# Nanobody mutations against a Myxococcota DUF333 domain-containing protein

A loop tyrosine, offering both an aromatic ring and a hydroxyl group, marked the nanobody's site on this DUF333 domain-containing protein from Myxococcota. All structures and binding effects were computed, not measured.

Target sequence: MIRWNTLSVAVLIVAGSLLACKKSPKGGEARPAVGSCDMRSGAASGGSSICIDFHKEPNAKVREICSPSSGYILSTTPCNRAGSLGGCASENLTNWYYPSTRHSKPDDVEKECGSGKDLVRP

Starting nanobody: QVQLQESGGGLVQAGGSLRVSCAASGRTSSILELAWFRQAPGKEREFLAAMFANGRTDYGDSVRGRFTISRDYAKNSVDLQLDGLRPEDTAVYYCAAQGFDDDFDDLGALIYWGQGTQVTVSS

The predicted pose of the binder on its target:
């Protein structure tokens, strides 16, 4: 009498659970800002349309660079996010992108952020 | 951090043309301005041209009308077209980038330099 059967039929249940991919808003929430540099004024054809939020107090060098002589607007208020396609956030900055020849849809902003910055919603 | 790499230098005959390119890598979205400079032996560094993030350009007086700065999005570079070259244009050509840098305890700004590319114009 054979007490051990070496042939075991293991029924592998391949649970192909095709959960519907959730449609969630891309990107996280925008962080509070203590000021901004608006670089949209005086933009040339083919340039990016950008406003930069500051999440920390900028130093004197940042204030020198963000000046009317460069065609930029320094403010103590956040960027106006109306019409923004999205932002790319780091620890101290968020770059807000607006429609331009470089960026026409939110996916273009996601590509801009790459792996180094966090996508944020306007 | 931003890394800058110049290319396209070389030897060219007087009256000729050359295109130098500056490729940026790293945290390139922090760059607000990319500029070209040159330095000949025994001379101070000279500003040539700048490209701002918003697409504005500016030129040094000595090269206005001969040199053209442009952005090449396919190569992810800022290029300087050098036309009507003269022996006195012989120099090392540098690119530099200025931008906001948030790797510090507070928000700051830095200038990054490339290593340079030699342009030699023979008569």
């Amino acid at each position: 009498m054979i007490r051990w059967n070496t042939l075991s039929v293991a029924v592998l249940i391949v649970a192909g659970s095709l959960l519907a991919c959730k449609k969630s808003p891309k990107g996280g929430e925008a962080r509070p800002a203590v000021g901004s540099c608006d670089m949209r004024s005086g933009a040339a054809s083919g340039g990016s349309s950008i406003c930069i939020d500051f999440h920390k107090e900028p130093n004197a060098k940042v204030r020198e660079i963000c000046s009317p002589s460069s065609g930029y607007i320094l403010s103590t208020t956040p960027c106006n996010r109306a019409g923004s396609l999205g932002g790319c956030a780091s620890e101290n900055l968020t770059n807000w992108y607006y429609p331009s020849t470089r960026h026409s849809k939110p996916d273009d902003v996601e590509k801009e952020c790459g792996s180094g910055k966090d996508l944020v919603r306007p | 951090q931003v890394q800058l790499q110049e290319s396209g230098g070389g030897l060219v005959q007087a009256g000729g043309s050359l295109r130098v390119s500056c490729a940026a890598s790293g945290r390139t979205s922090s760059i607000l301005e990319l500029a070209w400079f040159r330095q000949a032996p025994g001379k101070e560094r000279e500003f040539l041209a700048a490209m701002f993030a918003n697409g504005r350009t500016d030129y040094g007086d000595s090269v206005r009308g001969r040199f053209t700065i442009s952005r090449d999005y396919a190569k992810n570079s800022v290029d300087l077209q050098l036309d009507g070259l003269r022996p006195e244009d012989t120099a090392v050509y540098y690119c530099a980038a200025q931008g906001f840098d948030d790797d510090f305890d507070d928000l700051g700004a830095l200038i990054y330099w490339g290593q340079g590319t030699q342009v030699t114009v023979s008569s």

Residues were numbered sequentially along each chain, not by an antibody scheme. The tyrosine, target Tyr72, met the binder's CDR1 and CDR2 loops. In CDR3, binder Phe100 and Leu107 covered a hydrophobic patch that included target Ile52, Phe54, Val62, Ile65 and Leu93. Each step mutated the reference, meaning the best design so far.

Step 1. Leu32Phe replaced a CDR1 leucine that lay against target Met39 and hydrogen-bonded through its backbone to Tyr72. The binder bearing it was predicted to outperform the starting design and became the reference. Phe32 reached target Met39, Ile65 and Tyr72, and binder Glu33 gained a hydrogen bond to that tyrosine. The larger ring probably filled this hydrophobic corner better.

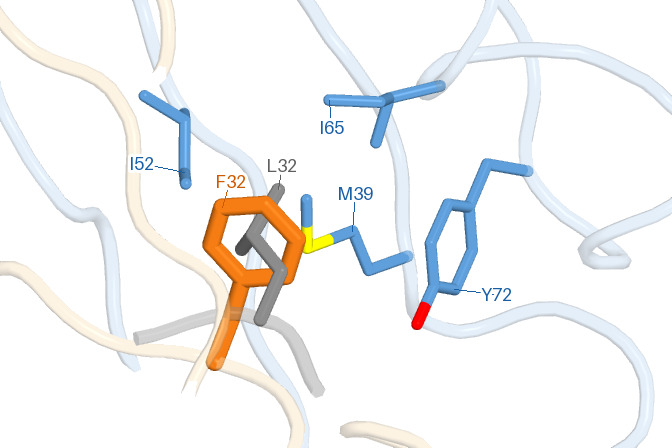
Leu32Phe, with the old side chain gray, the new one orange, and target Met39, Ile52, Ile65 and Tyr72 blue. Only one of the repeated predictions is pictured each time, with dashes for its possible hydrogen bonds; the text goes by what most predictions agree on, which may be fewer bonds.

Step 2. Asn54Ser and Asp58Lys changed CDR2. Asn54 had touched target Ala43 and hydrogen-bonded to the backbones of Ser41 and Ala44; Asp58 had no steady partner. Following these mutations, modelled binding was far weaker. Ser54 kept only the backbone bond to target Ala44, and Lys58 grazed target Ser69. Binder Glu33 also lost its bond to target Tyr72.

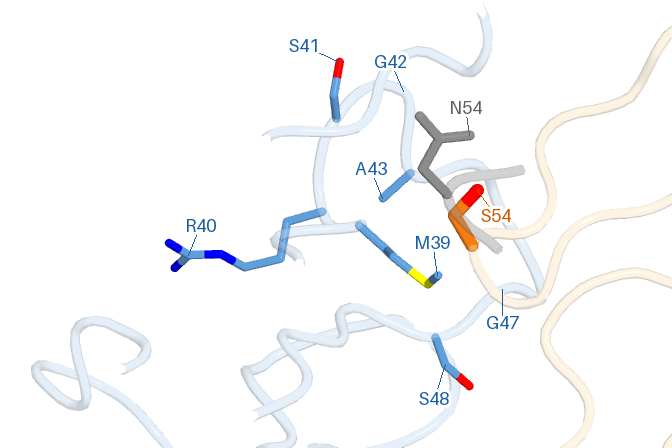
Asn54Ser beside target Ser41, Gly42 and Ala43.

Step 3. Asn54Ser came alone, replacing the amide that bonded to target Ser41. The computed verdict was severe impairment. No reliable binding pose emerged. The serine thus sufficed for a large loss, perhaps because it was too short to reach the target's backbone.

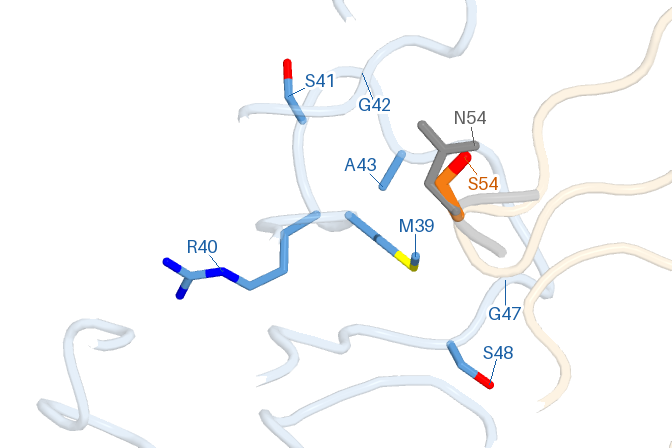
Asn54Ser laid onto the reference pose, near target Ser41 and Ala43.

Step 4. Asp101Pro altered a CDR3 residue without steady target contacts. Under this mutation, the predicted interface became much weaker. The binder could not be placed with confidence. Contacts did not explain this, though proline's rigid backbone may have distorted the loop beside binder Phe100.

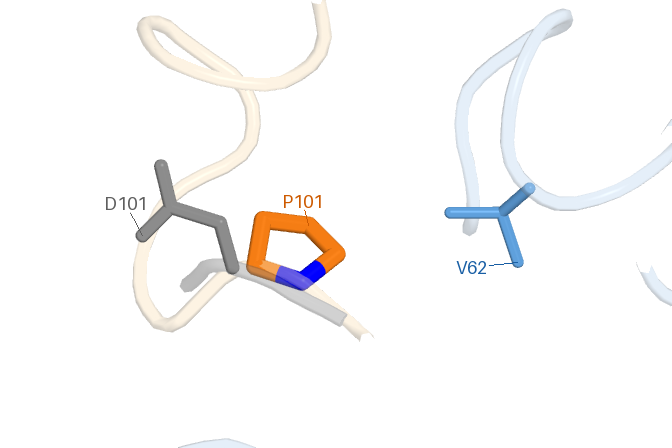
Asp101Pro laid onto the reference pose, with target Val62.

Step 5. Ala53Gly removed the methyl group from a CDR2 residue whose backbone paired with that of target Ser48. This binder was predicted to fall far short of the reference. Its pose was uncertain, possibly because glycine loosened the backbone needed for that pairing.

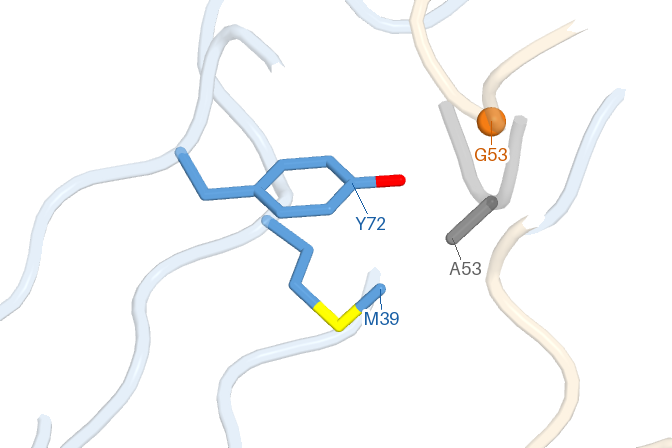
Ala53Gly with target Met39 and Tyr72.

Step 6. Asn54Lys put a long, charged side chain where asparagine had met target Ser41, Ala43 and Ala44. Following the mutation, the binder was expected to bind far more weakly. It found no dependable pose. Lysine, like serine, probably could not reproduce the amide's fit against this loop.

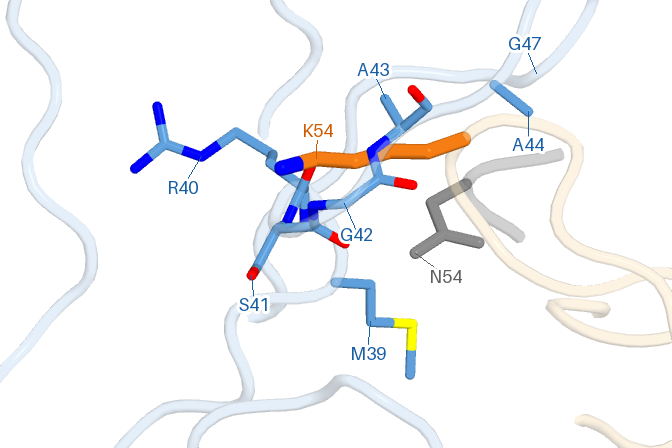
Asn54Lys laid onto the reference pose, near target Ser41, Ala43 and Ala44.

Step 7. Asn54Ser was paired with Phe100Leu. Asn54 had bonded to target Ser41, while Phe100 had nestled among target Cys37, Met39, Ile52, Phe54, Val62, Ile65 and Leu93. The predicted verdict was a large impairment. The pose was unresolved. Leucine may have underfilled the patch, but Asn54Ser alone had already caused a large loss.

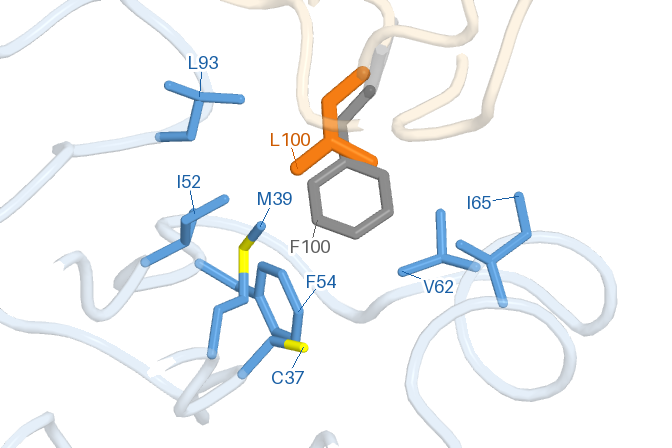
Phe100Leu among target Ile52, Phe54, Val62, Ile65 and Leu93.

Step 8. Gln98Leu and Asp102Glu changed CDR3 residues that touched target Ile65 and Asn92, respectively. Under the pair, the modelled interface weakened greatly. Leu98 still met target Ile65, and Glu102 touched target Asn92 and Leu93 but lacked the aspartate's backbone bond to Asn92. Binder Phe100 lost target Met39 and Ile65, suggesting that one or both mutations unsettled the loop.

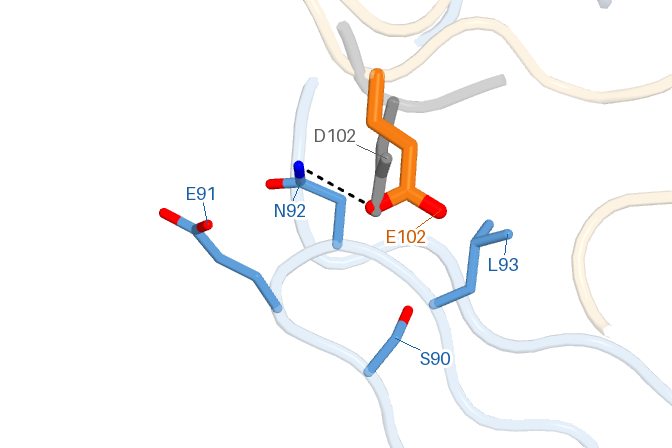
Asp102Glu beside target Ser90, Glu91, Asn92 and Leu93.

Step 9. Leu107Trp enlarged a CDR3 residue that rested on target Phe54, Pro58 and Leu93 and made backbone bonds with Glu57 and Asn59. The binder bearing it was predicted to underperform the reference by a wide margin. No convincing pose was found, and the indole may have been too bulky for the site.

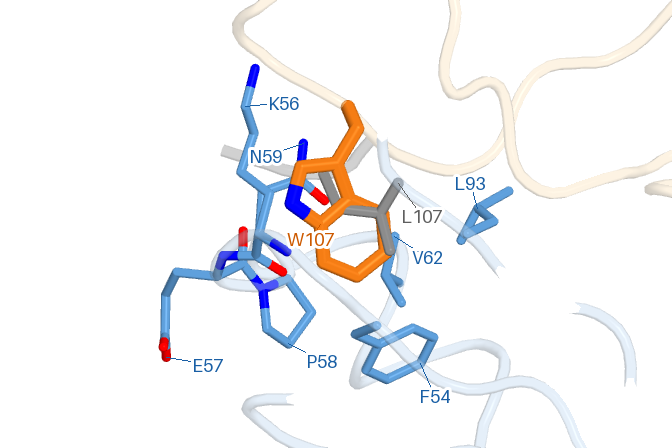
Leu107Trp laid onto the reference pose, near target Phe54, Pro58 and Leu93.

Step 10. Ser29Asp added a charge in CDR1, where serine had touched target Lys117 and bonded through its backbone to Asn95. Following this mutation, predicted binding was weaker. Asp29 still touched the lysine but formed no salt bridge, so the loss of its bond to target Asn95 probably went uncompensated.

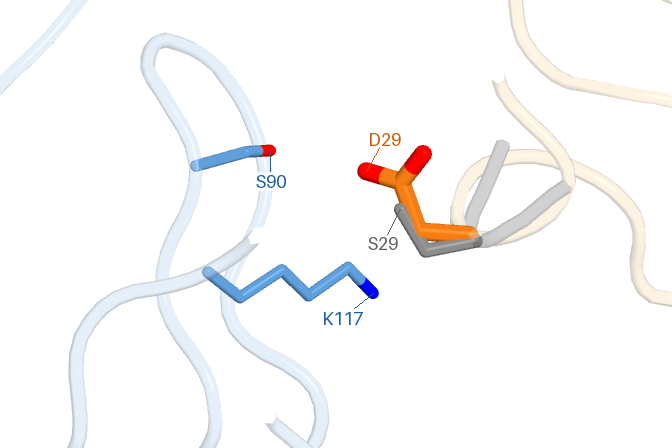
Ser29Asp near target Ser90 and Lys117, with the old binder laid onto the new pose.

Step 11. Phe32Ile removed the ring lying against target Met39, Ile65 and Tyr72. The computed verdict was impairment. Ile32 kept the first two contacts but missed the tyrosine, and binder Glu33 lost its hydrogen bond there. Like leucine, isoleucine seemed to lack phenylalanine's reach.

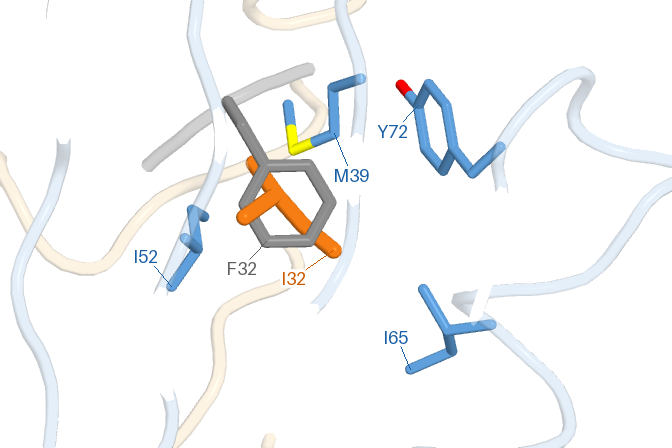
Phe32Ile with target Met39, Ile52, Ile65 and Tyr72.

Step 12. Glu33Leu and Asp102Leu replaced acidic residues that hydrogen-bonded to target Tyr72 and, through the backbone, Asn92, respectively. Under these mutations, the predicted interface became far weaker. The binder had no trustworthy placement. Leucine plausibly suited these polar surroundings poorly, though neither mutation was isolated.

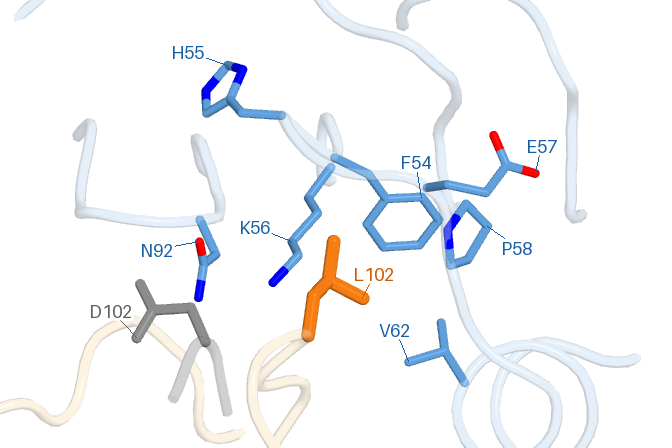
Asp102Leu with target Phe54, Lys56 and Asn92.

Step 13. Gly108Glu changed a CDR3 glycine that only brushed target Asn59 and Val62. The binder bearing it was predicted to outperform the reference and replaced it. Glu108 itself made no closer contact, so the benefit may have been indirect. Binder Ala53, Asp102 and Phe104 gained contacts with target Tyr72, Ser90 and Asn92, respectively, although backbone bonds to target Lys56 and Glu57 disappeared.

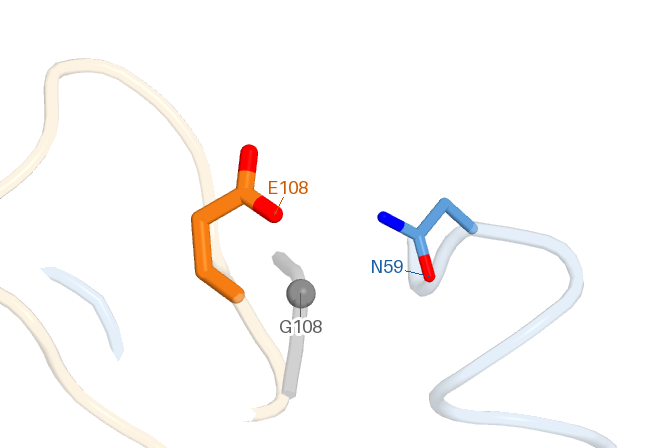
Gly108Glu near target Asn59, with the old binder laid onto the new pose.

Step 14. Ala96Val enlarged a residue at the base of CDR3 that grazed target Trp4. Following this mutation, modelled binding was much weaker. Val96 had no steady partner, and binder Ala53 lost its contacts with target Met39 and Tyr72. The added bulk may have displaced the loops from within.

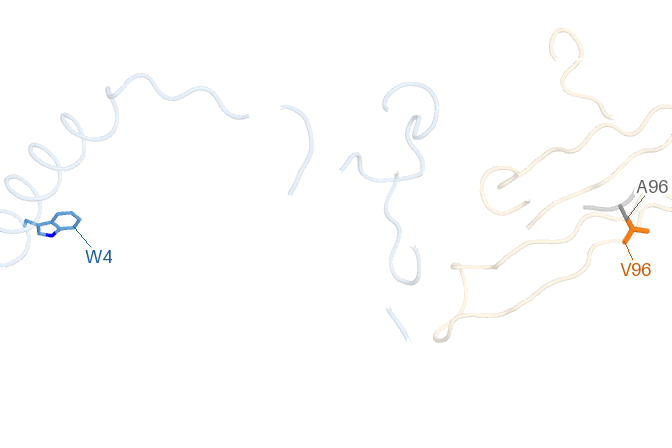
Ala96Val with target Trp4.

Step 15. Glu33Trp and Gln98Ile came together. In the current reference, Glu33 had a salt bridge to target Arg3 and hydrogen bonds to Trp4 and Tyr72, while Gln98 touched target Trp4 and Ile65. The predicted verdict was severe impairment. No pose was well supported. Lost polar bonds or crowding could have been responsible.

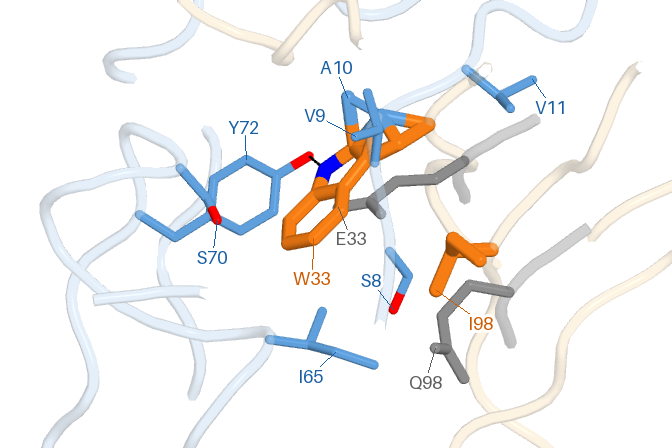
Glu33Trp and Gln98Ile with target residues including Ile65, Ser70 and Tyr72.

Step 16. Ser29Val accompanied Leu107Phe. Ser29 had bonded to target Asn95 and Lys117, and Leu107 had touched target Phe54, Pro58, Val62, Asn92 and Leu93. Under the pair, the computed interface became far weaker. Val29 lost both bonds, while Phe107 added target Lys56. The pose shifted, parting binder Ala53 from target Tyr72 and binder Phe100 from target Ile65, which probably outweighed the new contacts.

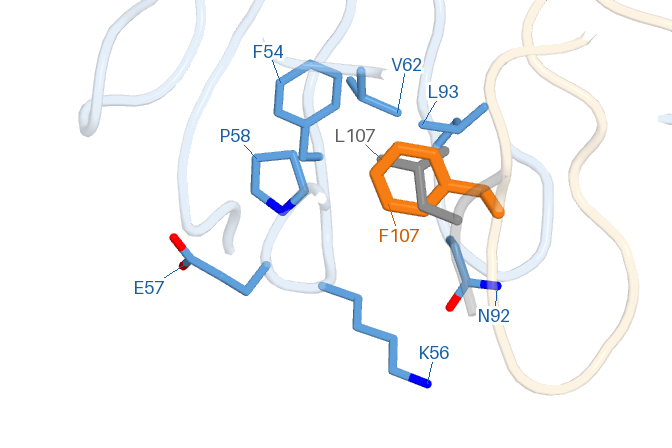
Leu107Phe among target Phe54, Lys56, Pro58 and Leu93.

Step 17. Arg56Val and Asp103Lys changed a CDR2 arginine bonded to the backbone of target Ser70 and a CDR3 aspartate without steady contacts. The binder bearing both was predicted to outperform the reference, and both were kept. Neither new residue steadily touched the target, leaving the gain without a direct explanation. Elsewhere, binder Ser29 reached target Glu112, and binder Arg27 met target Lys117 despite their like charges.

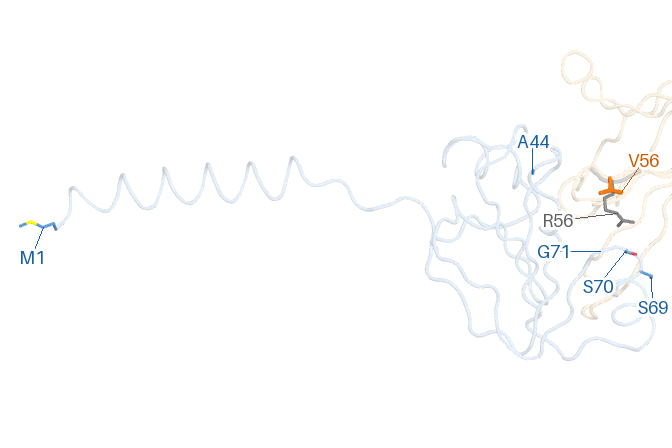
Arg56Val near target Ser69, Ser70 and Gly71.

The best design carried Leu32Phe, Arg56Val, Asp103Lys and Gly108Glu. It had a confidently modelled interface and was predicted to bind far better than the starting nanobody.

Final sequence: QVQLQESGGGLVQAGGSLRVSCAASGRTSSIFELAWFRQAPGKEREFLAAMFANGVTDYGDSVRGRFTISRDYAKNSVDLQLDGLRPEDTAVYYCAAQGFDDKFDDLEALIYWGQGTQVTVSS

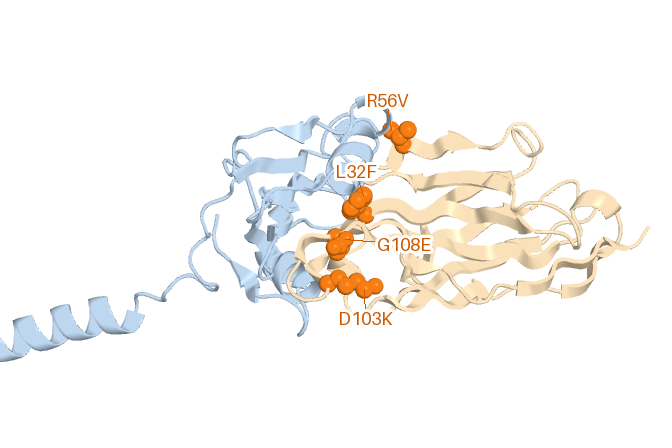
The final complex, with the target pale blue, the binder pale orange and the mutated side chains as orange spheres.

Overall, the predictions favored closely fitted hydrophobic side chains surrounded by hydrogen bonds. Binder Phe32 and Phe100 covered target Met39, Ile52 and Ile65, and binder Leu107 lay on target Phe54 and Leu93. Position 32 did better with an aromatic ring than with leucine or isoleucine, whereas position 107 fared best with leucine. In CDR2, the favored residues were Ala53, against target Ser48 and Tyr72, and Asn54, bonded to target Ser41. Binder Ser29, Glu33 and Asp102 supplied further hydrogen bonds, although the last two were mutated only in pairs.

The predictions disfavored aspartate at binder position 29, glycine at 53, serine or lysine at 54, valine at 96, proline at 101 and tryptophan at 107. The retained charge changes, at 56, 103 and 108, all involved side chains that ended up with little or no target contact.